Engineer: The target is an SMI1 / KNR4 family (SUKH-1) protein from Lentzea.

Target sequence: MSWSRADTWLRRNAPKLRAKFLPPATATELAAAEEKIGAPLPADLAAWWTECGGLASVDYTPLIPEFYSPLGVAQALEVREMMMEIRRDFAVVPEIVDVDAHEARKLAEPAASPIGDLWLPLFVPVAVDASGTYLFADLRQGLLRGCVMQFDEVEGADEEPRWESVDAMLRAVVEWLEGDFRTEWPL

Starting minibinder: GRGRERVAVLEYPVRTPELRRRAEARIRYNERVLRKRAPSSGVELESLIVELDPARAVLRLEIRIR

Here is the predicted structure of the unmutated complex.
Amino acid sequence: MSWSRADTWLRRNAPKLRAKFLPPATATELAAAEEKIGAPLPADLAAWWTECGGLASVDYTPLIPEFYSPLGVAQALEVREMMMEIRRDFAVVPEIVDVDAHEARKLAEPAASPIGDLWLPLFVPVAVDASGTYLFADLRQGLLRGCVMQFDEVEGADEEPRWESVDAMLRAVVEWLEGDFRTEWPL
Amino acid sequence: GRGRERVAVLEYPVRTPELRRRAEARIRYNERVLRKRAPSSGVELESLIVELDPARAVLRLEIRIR
């Protein structure tokens, strides 16, 4: 799989960085994540997380082009819970933001549809940049279920996916590692 | 005052630098969403006031609407 090629590259060319990766997810951890999210993970995301535990924030490394550090399943759930808690703040001003109506409308739209300005329960974080912008897998229904989108707390979300799948993202990681990454980021 | 004025308050702990950073990021996100959505909501967002309460170690976001 694409991650195993990236992993081989890391073990060969950046063993100190490879040693900083957190433990990959167990099957039990993935099942618990699916229960908390309320939907199955896309198969490619689940496969990736059984091989990759991501990097802690103190070990941030932009392995996902161009500025994103990978998250493991535990970190992803923490970020998702934080984002879900933030949207609950708007319950104090329902006159301005009707969270339930927004959620119902947006969850009915297919994956890759414009996401608006609030995090949805079916957004699963997969990576983070240094400024707190997230890449996430969009688990809404449809042809592009599991596509990778960007959420920026200041500029809002992009209107189209960065990658059509986690597998596509991981292919870009391999190209990045074998190309420009080495010349821009000392190992 | 003018009929339907209302004040809502959110408070965020800031006892540590990490909690402070999270509170500040959360407030900026809230402000952006509120300012973006208020024009179409039928109410006026009169002010967003952020105050540190050092005795209670909280950042306080006051949301005034009318």

Analyst: All structures and binding effects here are computed rather than measured.

Engineer: Would R26Y strengthen the binder's grip on the target?

Analyst: No, the predicted grip is far weaker. Arg26, on the binder's first helix, forms a salt bridge with the target's Asp89, hydrogen-bonds to Glu85's backbone and rests against Ile86. With tyrosine, no reliable bound arrangement emerges. A rigid ring may fit poorly here, and the starting design remains the reference.

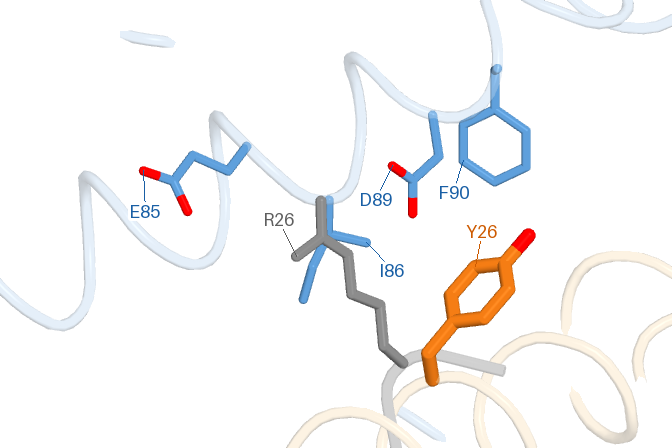
R26Y overlaid on the reference pose near Glu85, Ile86, Asp89 and Phe90, with the old side chain gray, the new orange and target residues blue. Throughout, dashed lines are the polar contacts of just the one model drawn; the text follows the consensus of the predictions, so the two can differ.

Engineer: Is binding impaired by A8F/V43H/I65H?

Analyst: Yes, severely, the prediction says. The binder's Ala8, on its first strand, touches the target's Val92. Its loop residue Val43 meets Glu95 and Ile96, and its third-strand Ile65 meets Glu95. With rings at all three, the binder has no dependable placement. Crowding is plausible, but no single mutation can be blamed.

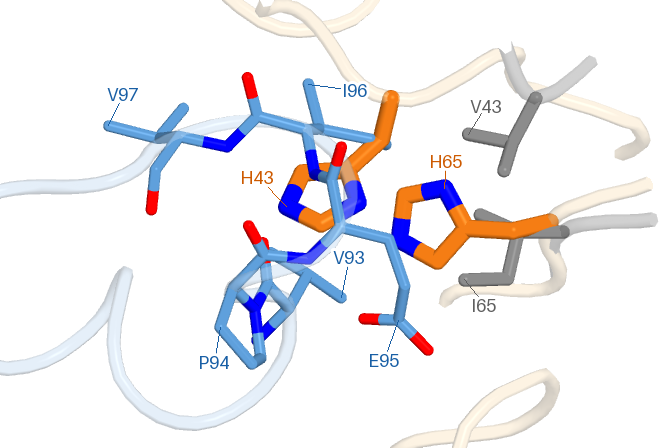
V43H and I65H overlaid on the reference pose beside target residues Val93 through Val97.

Engineer: Will N30F let the binder engage more strongly?

Analyst: Yes, more strongly in the model. Asn30, on the first helix, hydrogen-bonds to the target's Asp89 and touches Phe90. Phenylalanine gives up that bond but lies against Asp89, Phe90 and Val93, while the binder's Leu34 gains Val93 and its Ala38 gains Ile96. This largely hydrophobic patch seems to prefer a nonpolar partner. The candidate becomes the reference.

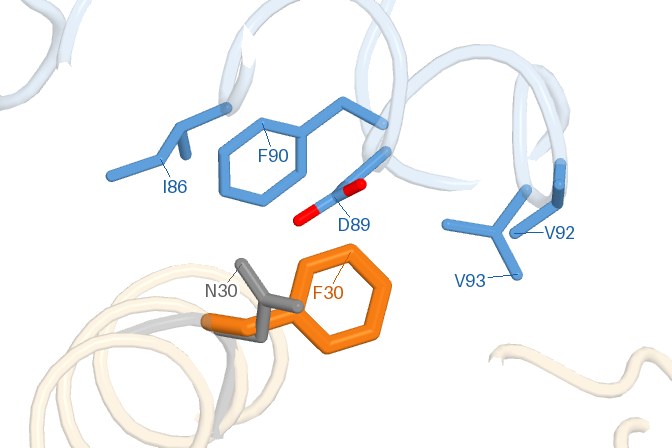
N30F with target residues Ile86, Asp89, Phe90, Val92 and Val93.

Engineer: What's the likely effect of F30W?

Analyst: Likely a large loss in binding. Tryptophan keeps phenylalanine's partners and adds the target's Val92, but the binder's Tyr12 stops leaning on Asp89 and its Arg26 lets go of Glu85. The bigger ring may push its neighbours out of position.

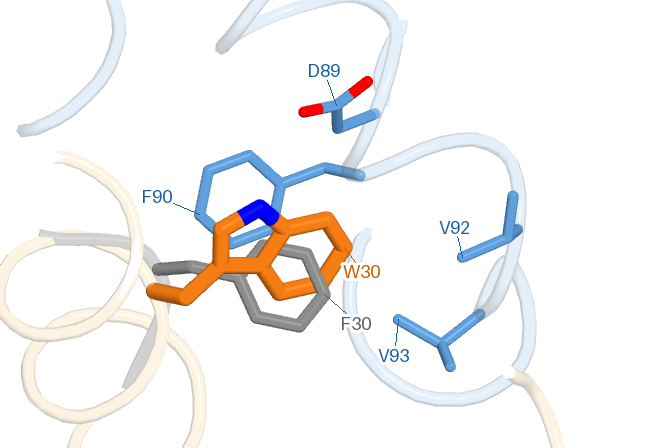
F30W with target residues Asp89, Phe90, Val92 and Val93.

Engineer: Characterise the binding outcome of L10Y/R32L/S41A.

Analyst: Greatly impaired predicted binding. On the first strand, Tyr10 keeps leucine's contacts with the target's Asp89 and Val92 and adds a hydrogen bond to Asp89. On the helix, Ala41 settles against Ile96, which serine only grazes. Leu32 still touches Val154 but cannot make arginine's hydrogen bonds to the backbone of Glu153 and Val154. That loss is a plausible cause, though it isn't isolated.

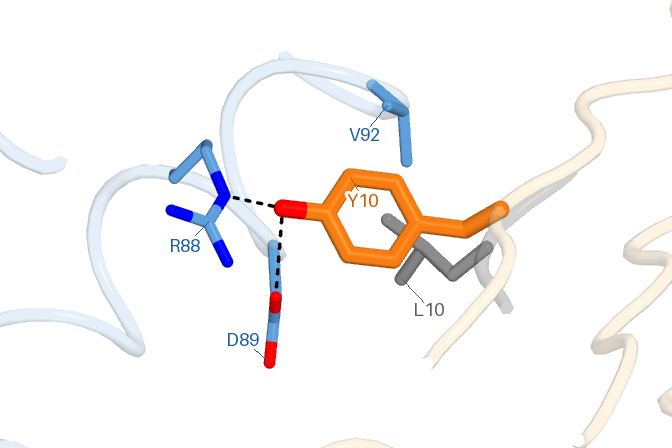
L10Y with target residues Arg88, Asp89 and Val92.

Engineer: What's the verdict on Y12H?

Analyst: Neutral, with predicted binding essentially unchanged. Tyr12, on the first strand, hydrogen-bonds to the target's Asp89 and leans on it, whereas histidine hardly reaches it. The binder's Ser41 picks up Ile96. Tyrosine's bond appears dispensable, and the reference stays.

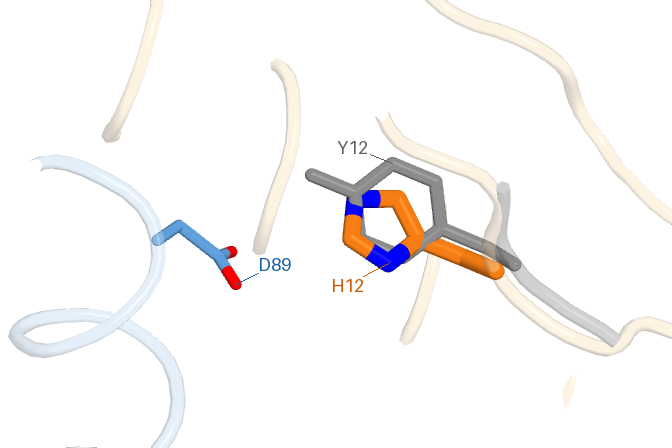
Y12H with the target's Asp89.

Engineer: Would L10I/Y29H/L34T strengthen the grip?

Analyst: No, modelled binding stays roughly where it is. Ile10 keeps leucine's partners. On the helix, Tyr29 touches the target's Ile86 and Phe151 and hydrogen-bonds to Asp117's backbone; histidine instead meets Phe90 and Glu153, bonding to the latter's backbone. The smaller Thr34 keeps Ile96 but loses Phe90 and Val93. Gains elsewhere, including a salt bridge from the binder's Arg32 to Asp117, may compensate. None of these mutations is kept.

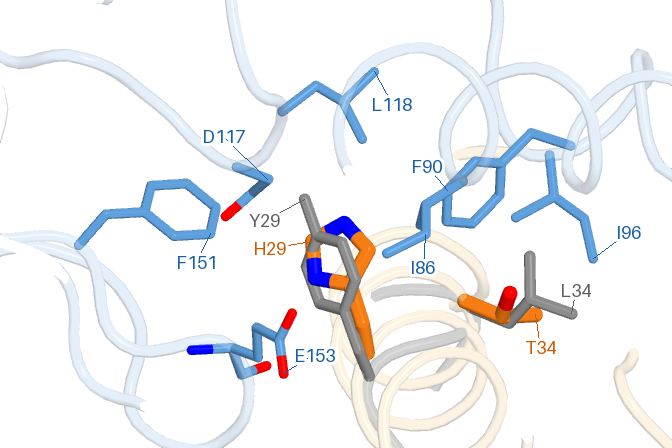
Y29H and L34T with target residues Ile86, Phe90, Ile96, Asp117, Leu118, Phe151 and Glu153.

Engineer: Is binding impaired by R37N?

Analyst: No, it's predicted to be preserved. Arg37, late in the first helix, touches the target's Val97, hydrogen-bonds to His102 and forms a salt bridge with Asp117. Asparagine retains only Val97, but the binder's Arg32 takes up pairing with Asp117, perhaps covering the loss. The reference keeps Arg37.

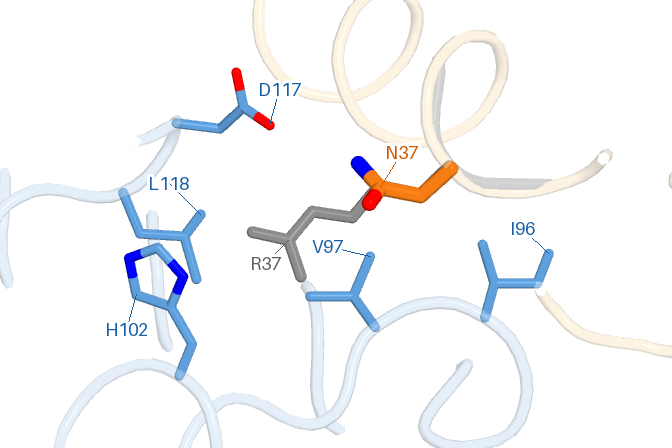
R37N with target residues Ile96, Val97, His102, Asp117 and Leu118.

Engineer: Will F30L let the binder engage more strongly?

Analyst: No, about as strongly by computation. Leucine loses the target's Val93 but still rests on Asp89 and Phe90. The position apparently doesn't need an aromatic ring, although the reference retains Phe30.

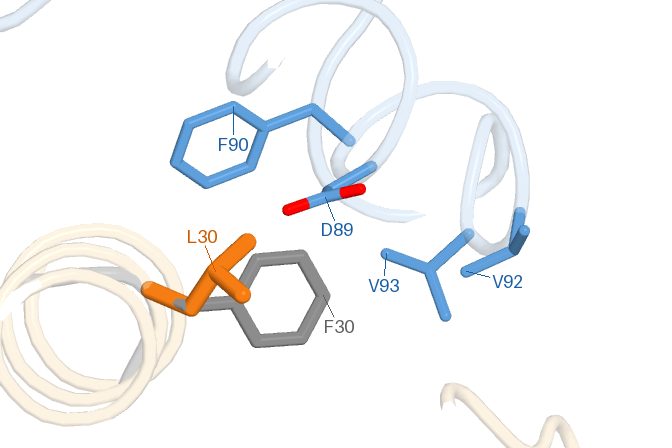
F30L with target residues Asp89, Phe90, Val92 and Val93.

Engineer: What's the likely effect of Y12R?

Analyst: Likely a loss in binding. Arginine replaces tyrosine's hydrogen bond to the target's Asp89 with a salt bridge, but the binder's Leu10 loses Val92 and its Phe30 loses Val93. Forming the charge pair may cost hydrophobic packing nearby.

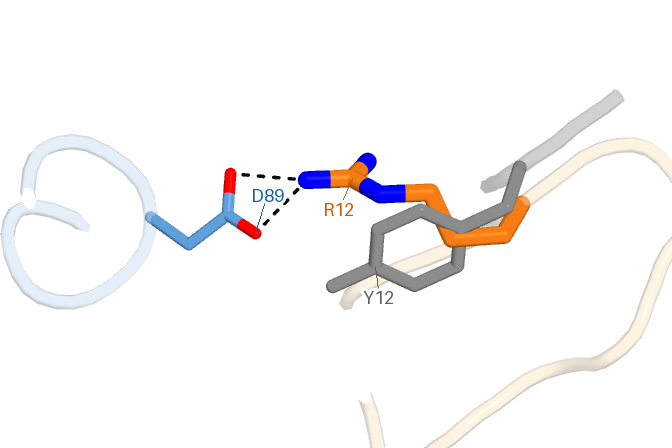
Y12R with the target's Asp89.

Engineer: Characterise the outcome of R26L/F30L/K36R.

Analyst: Predicted binding is about unchanged, so the reference stands. Leu26 keeps the target's Ile86 but gives up arginine's polar links to Glu85 and Asp89, and Leu30 again loses Val93. Further along the helix, Arg36 forms a salt bridge with Asp117, which lysine only brushes. Position 26 can therefore do without its charge, at least in this combination.

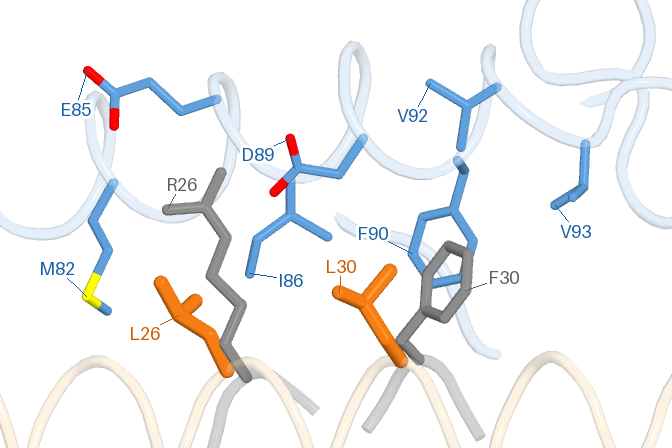
F30L and R26L with target residues Met82, Glu85, Ile86, Asp89, Phe90, Val92 and Val93.

Engineer: What's the verdict on K36A?

Analyst: Neutral in the prediction. Lysine's contact with the target's Asp117 is marginal, and alanine has no lasting partner. The binder's Arg26 also loses its bond to Glu85's backbone, at no evident cost. Lys36 seems to contribute little here, but it stays.

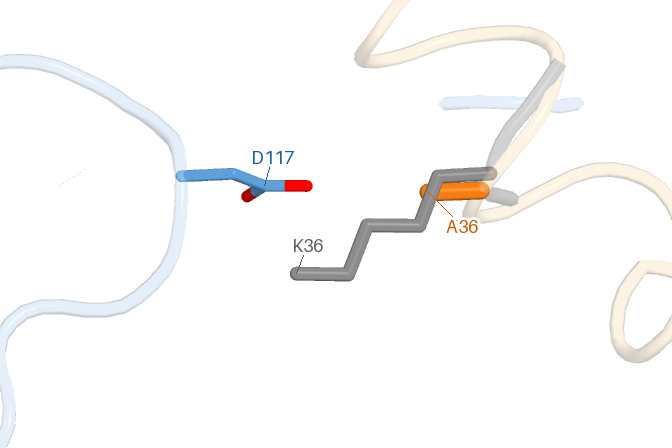
K36A with the target's Asp117.

Engineer: Would R26D/Y29L/R37I strengthen the grip?

Analyst: No, the computed grip weakens. Asp26 keeps the target's Ile86 but puts a negative charge near Glu85 and Asp89, arginine's former partners. Leu29 also keeps Ile86, losing Phe151 and the bond to Asp117's backbone. Ile37 lies against Ile96 and Val97 without arginine's polar links. New salt bridges from the binder's Arg22 to Glu85 and Arg32 to Asp117 don't rescue it. Repulsion and lost hydrogen bonds could both contribute.

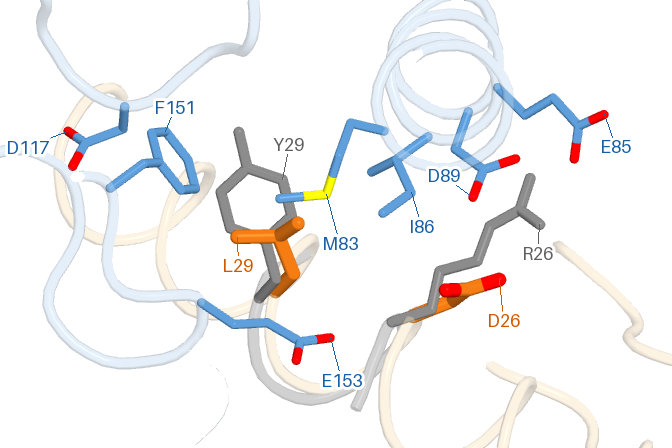
Y29L and R26D with target residues Met83, Glu85, Ile86, Asp89, Asp117, Phe151 and Glu153.

Engineer: Is binding impaired by Y12H/F30A/R37N?

Analyst: Not at all; it's predicted to be enhanced, and this becomes the reference. His12 hydrogen-bonds to the target's Asp89, as tyrosine does. Ala30 keeps only Phe90, which the binder's Tyr29 now also touches. Asn37 trades arginine's contacts for a hydrogen bond to Asp117. Y12H and R37N are each neutral alone, and F30A has no separate candidate, so the credit belongs to the combination. Smaller side chains may let the helix seat better, though the contacts don't establish that.

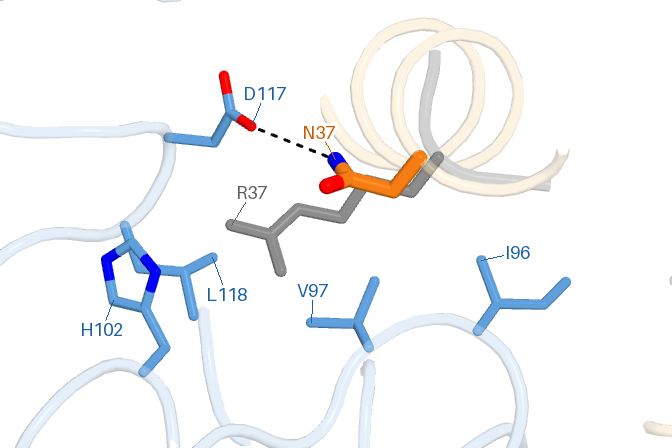
R37N with target residues Ile96, Val97, His102, Asp117 and Leu118.

Engineer: Will R26E/Y29Q/R32Q let the binder engage more strongly?

Analyst: No, far less strongly in the model, which finds no convincing complex. In the reference, Arg26 pairs with the target's Asp89, Tyr29 lies against Ile86, Phe90, Phe151 and Glu153, and Arg32 bonds to the backbone from Asp152 to Val154. Removing the ring and both positive charges while adding an acid probably suits this acidic surface badly, but the effects can't be separated.

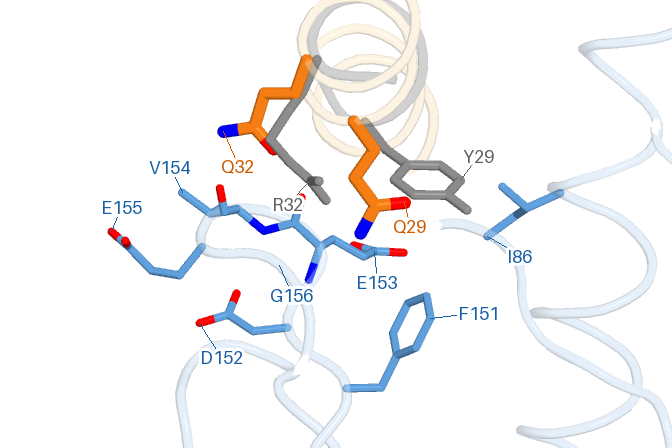
Y29Q and R32Q overlaid on the reference pose near target residues Ile86 and Phe151 through Gly156.

Engineer: What's the likely effect of N37Q?

Analyst: Likely a loss in binding, so Asn37 stays. Glutamine, one carbon longer, keeps the hydrogen bond to the target's Asp117 and adds contact with Val97. The contacts don't explain the decline.

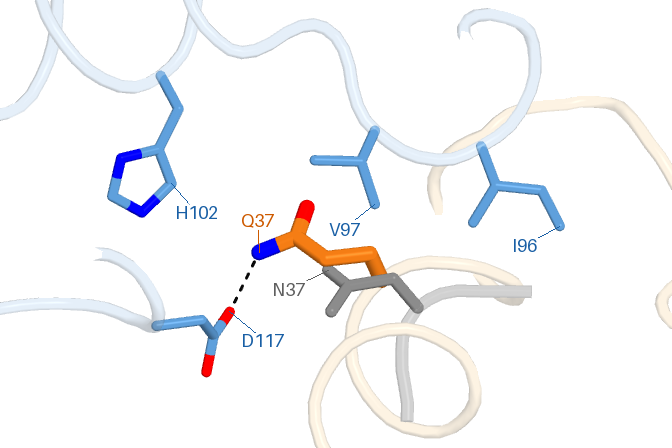
N37Q with target residues Ile96, Val97, His102 and Asp117.

Engineer: Which design comes out best overall?

Analyst: The one differing from the start by Y12H/N30A/R37N. Its predicted binding is far better, and its interface is modelled with confidence.

Its sequence: GRGRERVAVLEHPVRTPELRRRAEARIRYAERVLRKNAPSSGVELESLIVELDPARAVLRLEIRIR

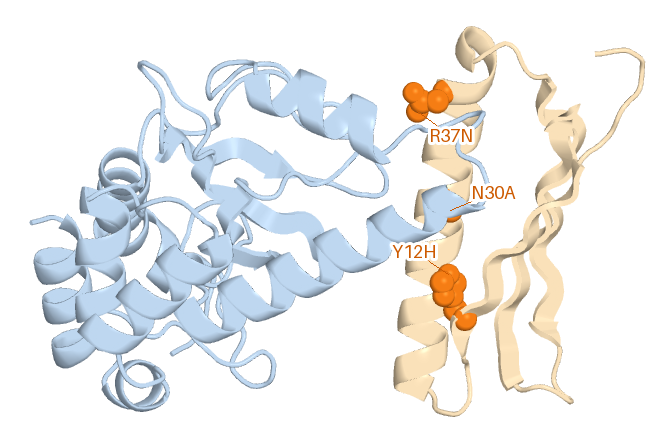
The whole final complex, with the target pale blue, the binder pale orange and side chains that differ from the start as orange spheres.

Engineer: What does this target want from a binder?

Analyst: The predictions favor nonpolar cover for the target's Phe90, Val92, Val93 and Ile96. The binder supplies it through Ala8, Leu10 and Ile63 on its strands, Ala30, Val33, Leu34 and Ala38 on its helix, and the loop's Val43. Position 30 accepts phenylalanine or leucine, and the best design has alanine there alongside His12 and Asn37.

Around that patch, they favor hydrogen-bond donors and positive charges facing the target's acids and backbone: the binder's Arg6 at Glu95, His12 and Arg26 at Asp89, Lys36 and Asn37 at Asp117, and Arg32 along Asp152 to Val154. Position 29 appears to suit a ring that can both pack and hydrogen-bond.

They disfavor Tyr26, Trp30, Arg12 and, in the best design, Gln37. Acids at 26, replacements for Arg32 and rings at 8, 43 and 65 also warrant caution, though those appear only in combinations. An added contact is no assurance of better predicted binding, especially if neighbouring residues lose theirs.